Side-chain replacements in a minibinder directed at FlgC

The target is FlgC from Actinomycetes, a protein of the rod in the flagellar basal body. Its binding site is a largely helical surface, where nonpolar side chains lie among polar and charged ones, bordered by loops. The binder has 74 residues and meets this site with two helices. All structures and binding effects described here come from computation rather than measurement.

Target sequence: MSAFDALRIANSSLGVHQTWLDTLATNIANVNTVSSTDQDAFQAQMLMLRSSEGGGVEVSGVAETSAEGRVVHDPSHPLADEDGYVRTPDTDMNSQMSQLIMAQRGYQASVSVTKTAQDAYTSALQIGK

Starting binder: SEAARKQALVERRRQELKKQVRRLMEDFVDEVDAIREAGGEDADELDQEAQEEVLAKLEAVAQEIREDEIEILS

Predicted structure:
């Protein structure tokens, strides 16, 4: 594997983890988003990742939580319908937080690998002058 | 319209708190990295404590967003 190939693989992993983090942060920011009962609930997106055959990682699919969500009685809420109901996301907060921790750790590892690959590439250029 | 303005304010608040989530996670990983670099025998316990602390902060952010949405939409 060349130093250029190592850097390309590391950058690909960095991008996938950035996307994963952004998705999870959006899910957390919307975990308690309330909708009226005549609208869909916020649907959390859950990235599925796999290793790619050329090295690195890729997004293999996207799953969503239900649009139906959960209908909850909260008559004091500004968006409550005439019977006092609102719609909330069907999102497992603990699962989202666990994935967020893994994604952040994976992102930081990707940053470290990218820096190491960049140093190796730079060193190869110095040697091959 | 006022409804559109309120929704824009809610969305702006969500974006601010999304950034806060990202900062909390960066700080968490930096803390764990420092724990592991120190190499103490209690590193696993300190790592677990840091995880519990960041999870509590994330739950607080989620609750804060809910309270802000209610205030804006009221």
């Amino acid at each position: 594997m060349s130093a250029f190939d190592a850097l390309r693989i590391a950058n690909s992993s960095l991008g996938v983890h950035q996307t994963w983090l952004d998705t999870l942060a959006t899910n957390i920011a919307n975990v308690n988003t309330v909708s009226s009962t005549d609208q869909d609930a916020f649907q959390a997106q859950m990235l599925m990742l796999r290793s790619s055959e050329g090295g690195g990682v890729e997004v293999s699919g996207v799953a969503e939580t239900s649009a139906e969500g959960r209908v909850v009685h909260d008559p004091s809420h500004p968006l409550a319908d005439e019977d006092g109901y609102v719609r909330t996301p069907d999102t497992d907060m603990n699962s989202q937080m666990s994935q967020l921790i893994m994604a952040q750790r994976g992102y930081q590892a990707s940053v470290s690998v990218t820096k190491t690959a960049q140093d190796a590439y730079t060193s190869a250029l110095q040697i091959g002058k | 319209s006022e409804a559109a303005r309120k929704q824009a304010l809610v969305e702006r608040r969500r974006q601010e708190l999304k950034k806060q989530v990202r900062r909390l996670m960066e700080d968490f990983v930096d803390e764990v990295d420092a724990i592991r670099e120190a190499g103490g025998e209690d590193a696993d316990e300190l790592d677990q404590e840091a995880q519990e602390e960041v999870l509590a902060k994330l739950e607080a952010v989620a609750q804060e967003i809910r309270e802000d949405e209610i205030e804006i939409l009221s």

Each mutant is made from the current lead, initially the starting binder, and compared with it. Replacements carry forward only when a mutant becomes the lead.

The first mutant changes R to Y at position 14 and F to Y at position 28, both in helix 1. R14 hydrogen-bonds to target N30 and T33, while F28 rests against target I101 and R105. The pair is predicted to disfavor complex formation strongly. Y14 touches only target A29, and Y28 only target I101. Losing the arginine's hydrogen bonds may contribute, although the two effects cannot be separated.

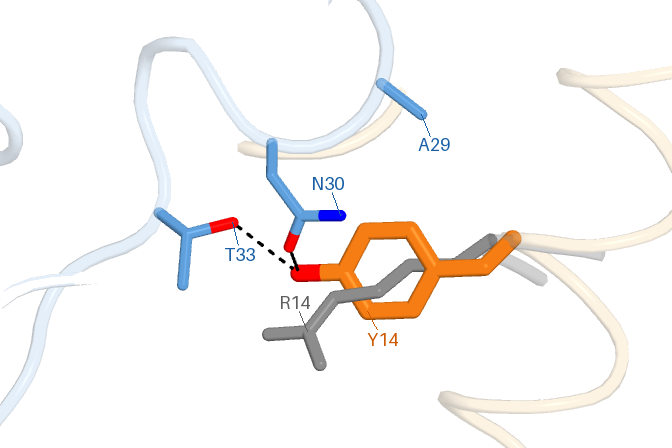
R to Y at position 14, with the old side chain gray, the new one orange, and target A29, N30 and T33 blue. These views use one predicted model apiece and draw its polar contacts as dashes; the discussion ignores those that don't recur across predictions.

Next come R to V at position 22 in helix 1 and E to R at position 69 in helix 2. R22 contacts target A25, and E69 grazes target loop residues N32, T33 and V34. This variant is expected to bind far less tightly than the current lead. No reliable bound structure emerges, so contacts cannot explain the loss.

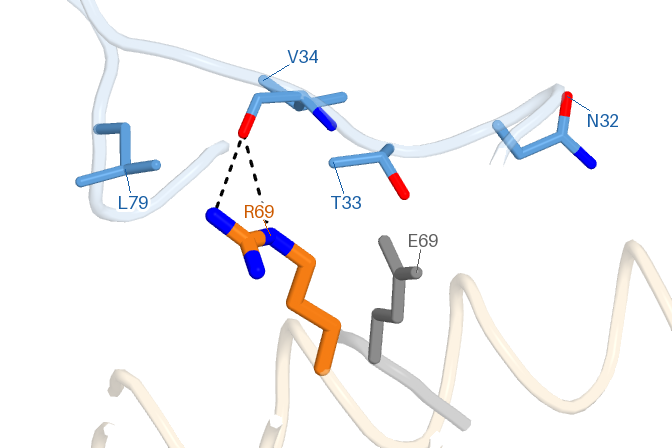
E to R at position 69, with target N32, T33, V34 and L79.

Replacing R with Y at position 22, beside target A25, is predicted to be neutral for binding. The tyrosine lies against target L21, D22 and A25 and hydrogen-bonds to D22. These added contacts may simply offset the loss of a positive charge near that acidic residue.

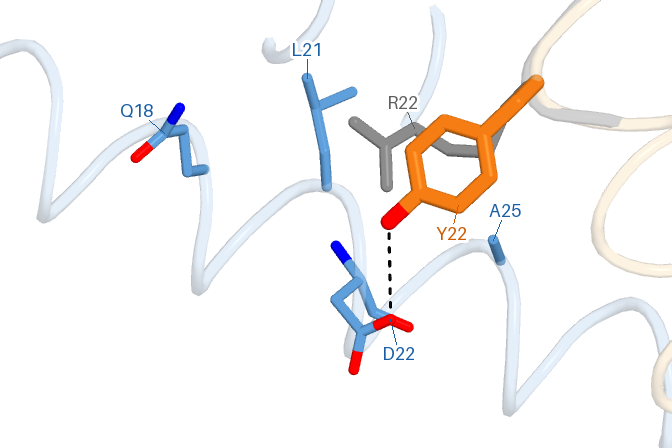
R to Y at position 22, with target Q18, L21, D22 and A25.

Another mutant combines F to E at position 28, against target I101 and R105, with L to M at position 73, against target P78 and L79. As modelled, the combination likely disfavors complex formation. M73 keeps both loop contacts, whereas E28 finds no stable partner, suggesting that a carboxylate substitutes poorly for nonpolar packing.

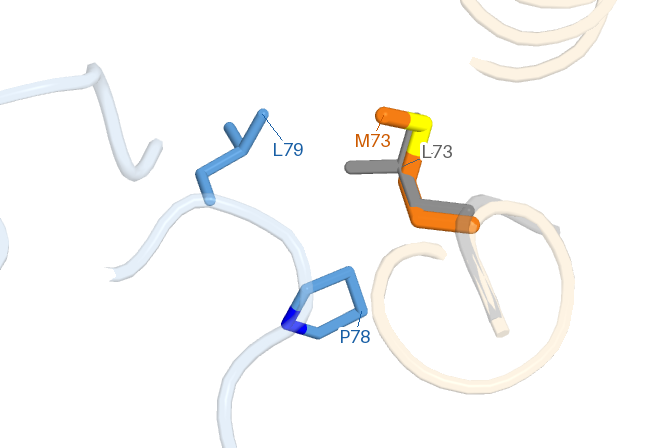
L to M at position 73, with target P78 and L79.

V to I at position 21 is paired with E to D at position 69. V21 sits against target A25 and I28, while E69 skims the loop around target T33. This variant is predicted to bind more tightly than the current lead, and it takes over that role. I21 also reaches target A29, binder R14 gains a hydrogen bond to the backbone of that alanine, and D69 stays peripheral. A snugger fit of isoleucine is plausible, but neither replacement is tested alone.

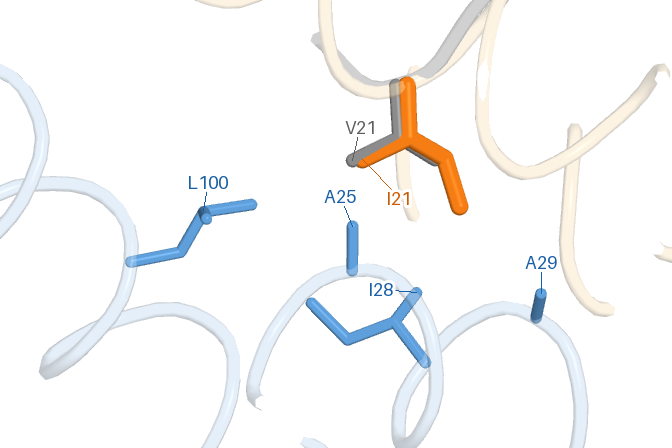
V to I at position 21, with target A25, I28, A29 and L100.

I to K at position 21 alters the side chain that now touches target A25, I28 and A29. It is computed to be highly unfavorable for binding. The binder can no longer be placed with confidence, probably because burying a charge on this nonpolar patch is costly.

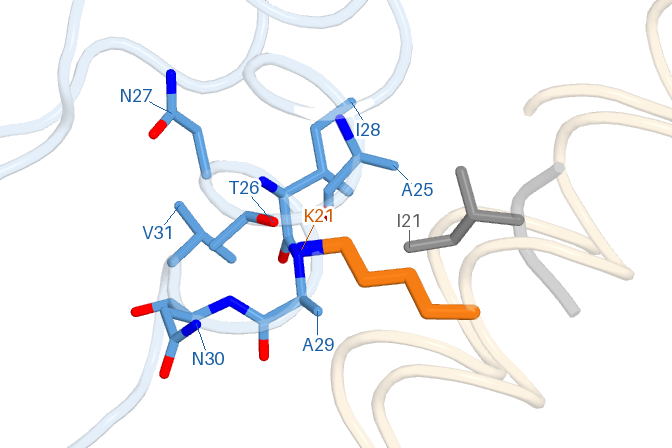
I to K at position 21, overlaid on the current lead's pose, with target A25 through V31.

In helix 2, L to R at position 55 replaces a leucine lying against target M97 and I101. It is expected to favor complex formation, and this mutant becomes the current lead. Arginine preserves both contacts and adds a hydrogen bond to target S98. The position seems to suit a side chain with a nonpolar body and a polar tip.

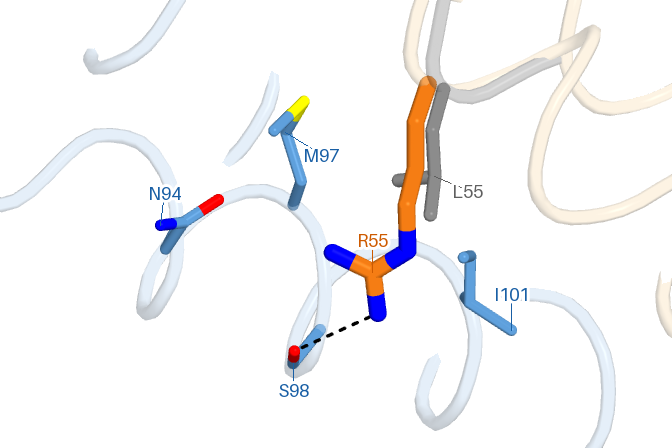
L to R at position 55, with target N94, M97, S98 and I101.

Nearby, V to L at position 54 accompanies L to G at position 58. V54 touches target I101, and L58 touches target M97 and L100. The variant is computed to bind much less tightly than the current lead. L54 shifts to target M97, G58 scarcely reaches the surface, and binder M25 and F28 lose target I101. Glycine probably leaves a gap and weakens the helix, though L54 may share responsibility.

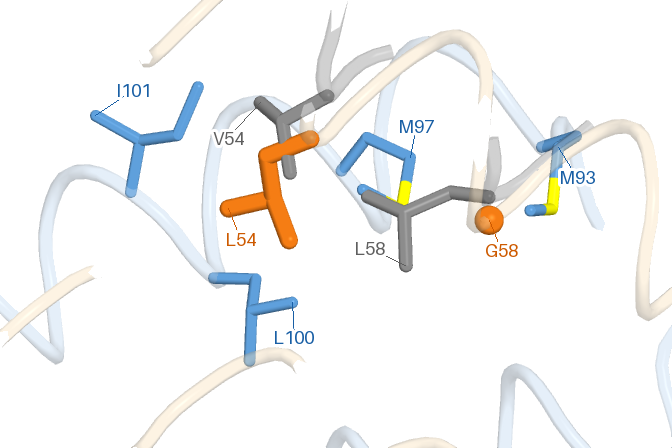
L to G at position 58 and V to L at position 54, with target M93, M97, L100 and I101.

The following mutant has K to G at position 18 and I to S at position 65. K18 forms a salt bridge with target D22, touches target A25 and hydrogen-bonds to target T26; I65 brushes target A29 and N32. The pair is predicted to be neutral for binding. Both new residues make only faint contact, but binder R22 takes up the salt bridge to target D22, perhaps compensating.

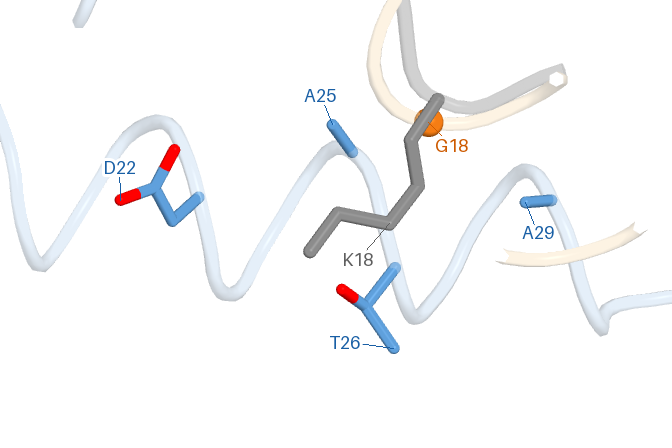
K to G at position 18, with target D22, A25, T26 and A29.

E to D at position 26 and Q to D at position 63 involve residues that lightly touch target Q104 and N32, respectively. Together they are expected to leave complex formation unaffected. The aspartates make the same marginal contacts, so shortening these side chains presumably costs little.

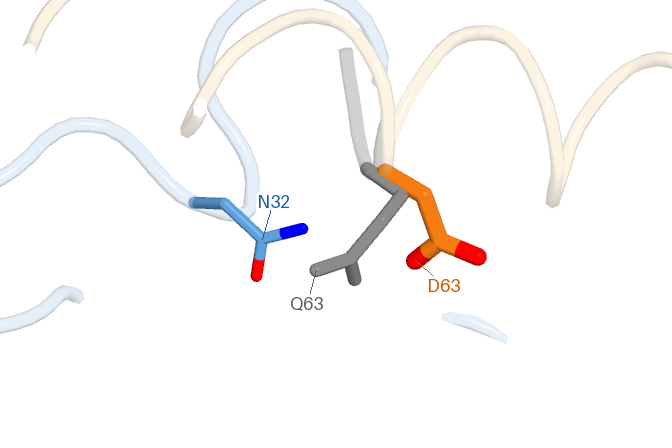
Q to D at position 63, with target N32.

Q to L at position 63 again changes the residue skirting target N32. Taken alone, this variant is predicted to bind about as tightly as the current lead. Leucine is equally peripheral, suggesting that polarity matters little here.

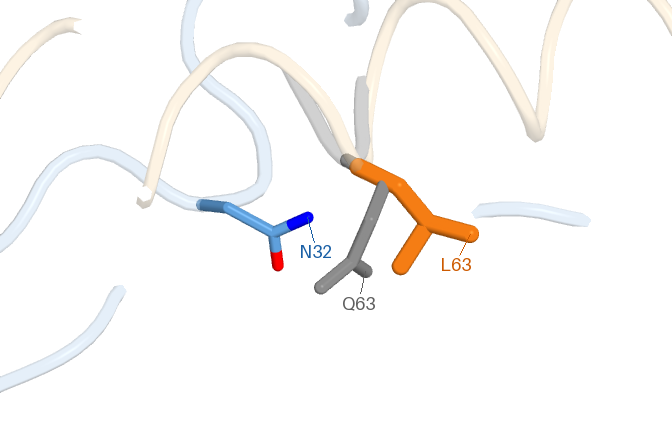
Q to L at position 63, with target N32.

F to M at position 28 is combined with R to Y at position 55. Both original residues touch target I101, and R55 also contacts target M97 and hydrogen-bonds to target S98. The combination is modelled as neutral for binding. The packing survives, the bond to S98 disappears, and binder D30 gains one to target Q108. The arginine's particular hydrogen bond therefore appears dispensable.

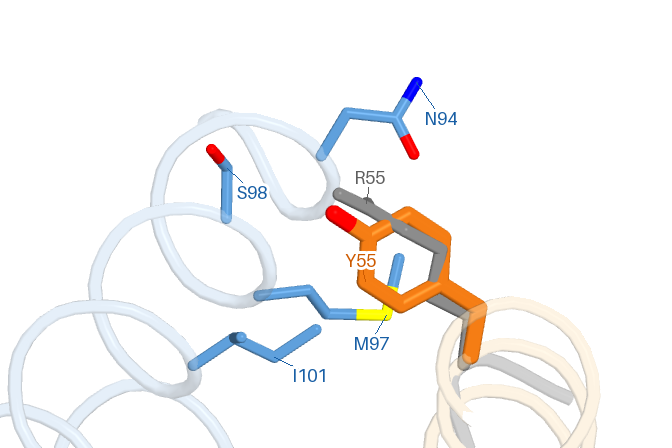
R to Y at position 55, with target N94, M97, S98 and I101.

Another mutant changes I to F at both positions 21 and 65. I21 covers target A25, I28 and A29, while I65 grazes target A29 and N32. As computed, the changes likely leave complex formation unaffected. F21 covers the same patch, F65 has no lasting contact, and binder M25 moves from target I101 and Q104 to L24 and A25. The interface apparently adjusts to the larger ring.

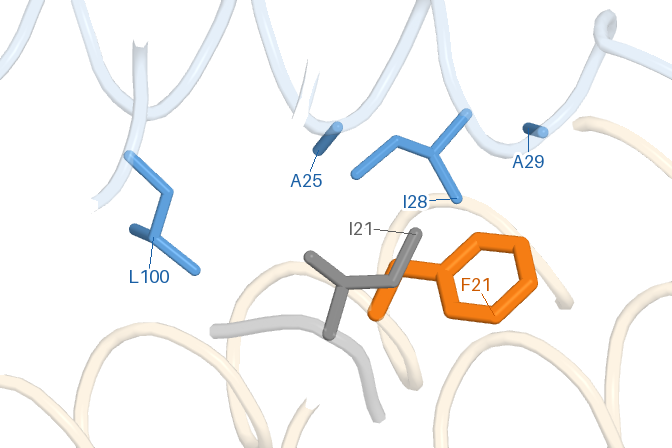
I to F at position 21, with target A25, I28, A29 and L100.

F to W at position 28 enlarges the ring resting on target I101. The variant is expected to bind about as tightly as the current lead. Tryptophan additionally reaches target Q104 and R105, but covering these polar residues seems to add little.

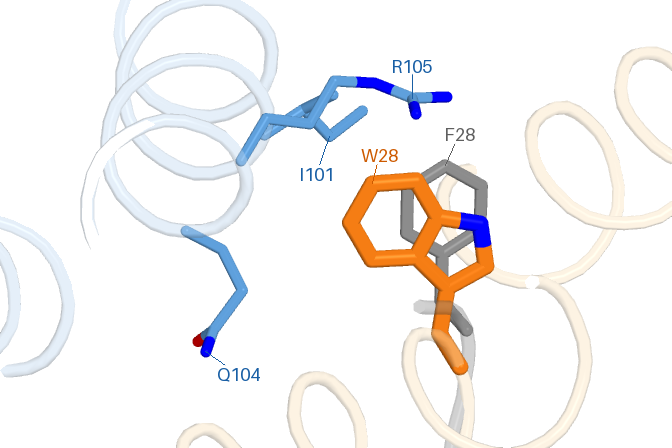
F to W at position 28, with target I101, Q104 and R105.

D to L at position 30 and D to A at position 33 replace helix 1 residues that lack stable target contacts. The pair is predicted to be favorable for binding and joins the current lead. Both new side chains meet target Y107, and the interface rearranges: binder R22 engages target Q18 and D22, while binder M25 and F28 leave target I101. Nonpolar packing on the tyrosine and greater helix propensity could both help, with neither replacement separately credited.

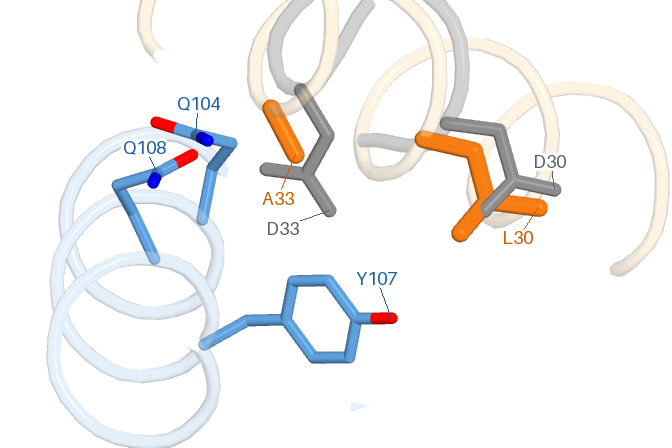
D to A at position 33 and D to L at position 30, with the old binder overlaid on the new pose beside target Q104, Y107 and Q108.

I to Y at position 21 is paired with Q to M at position 51. I21 contacts target A25, I28 and A29, and Q51 contacts target I101. This variant is predicted to bind far less tightly than the current lead. Both positions keep their partners, although binder M25 loses target L21 and binder V29 loses target H17. The contacts do not readily explain so large a drop; a poorly accommodated tyrosine hydroxyl is one possibility.

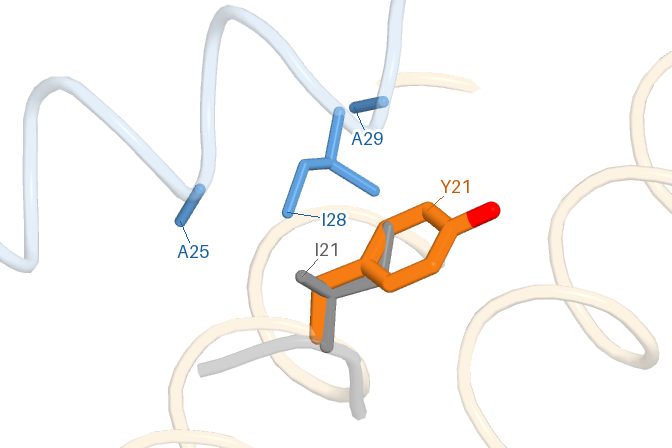
I to Y at position 21, with target A25, I28 and A29.

The best design overall carries I21, L30, A33, R55 and D69. It is predicted to bind far better than the starting binder, and its interface is modelled with confidence.

Final binder: SEAARKQALVERRRQELKKQIRRLMEDFVLEVAAIREAGGEDADELDQEAQEEVRAKLEAVAQEIREDDIEILS

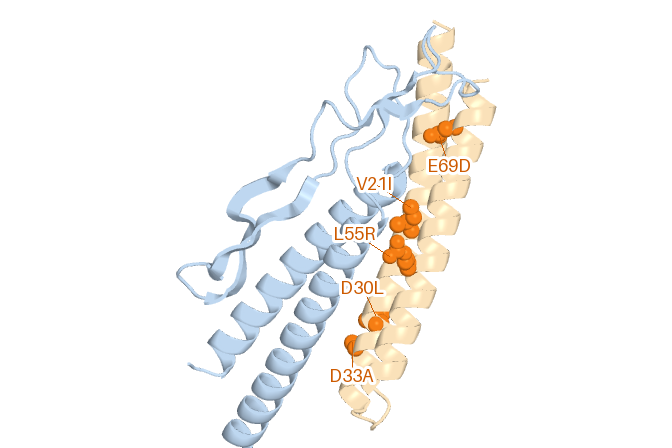
The final complex, with the target pale blue, the binder pale orange, and side chains that differ from the start as orange spheres.

Against FlgC, the predictions favor a nonpolar core: isoleucine at binder position 21 on target A25, I28 and A29, supported by binder M25, V29 and L58. Position 28 accepts phenylalanine, tryptophan or methionine, and leucine and alanine at positions 30 and 33 together suit target Y107. Position 55 favors a long, polar-tipped side chain across target M97. Around this core, the best model keeps binder R14 hydrogen-bonded to target N30 and T33, and binder R22, D47 and R66 paired with target D22, R105 and D74, respectively. Binder I70 and L73 cover the loop around target P78, while positions 26, 63 and 65 appear tolerant.

The predictions argue most directly against lysine at position 21. From paired replacements only, they also caution against glycine at 58, glutamate at 28, tyrosine at 14, 21 or 28, and valine at 22 combined with arginine at 69.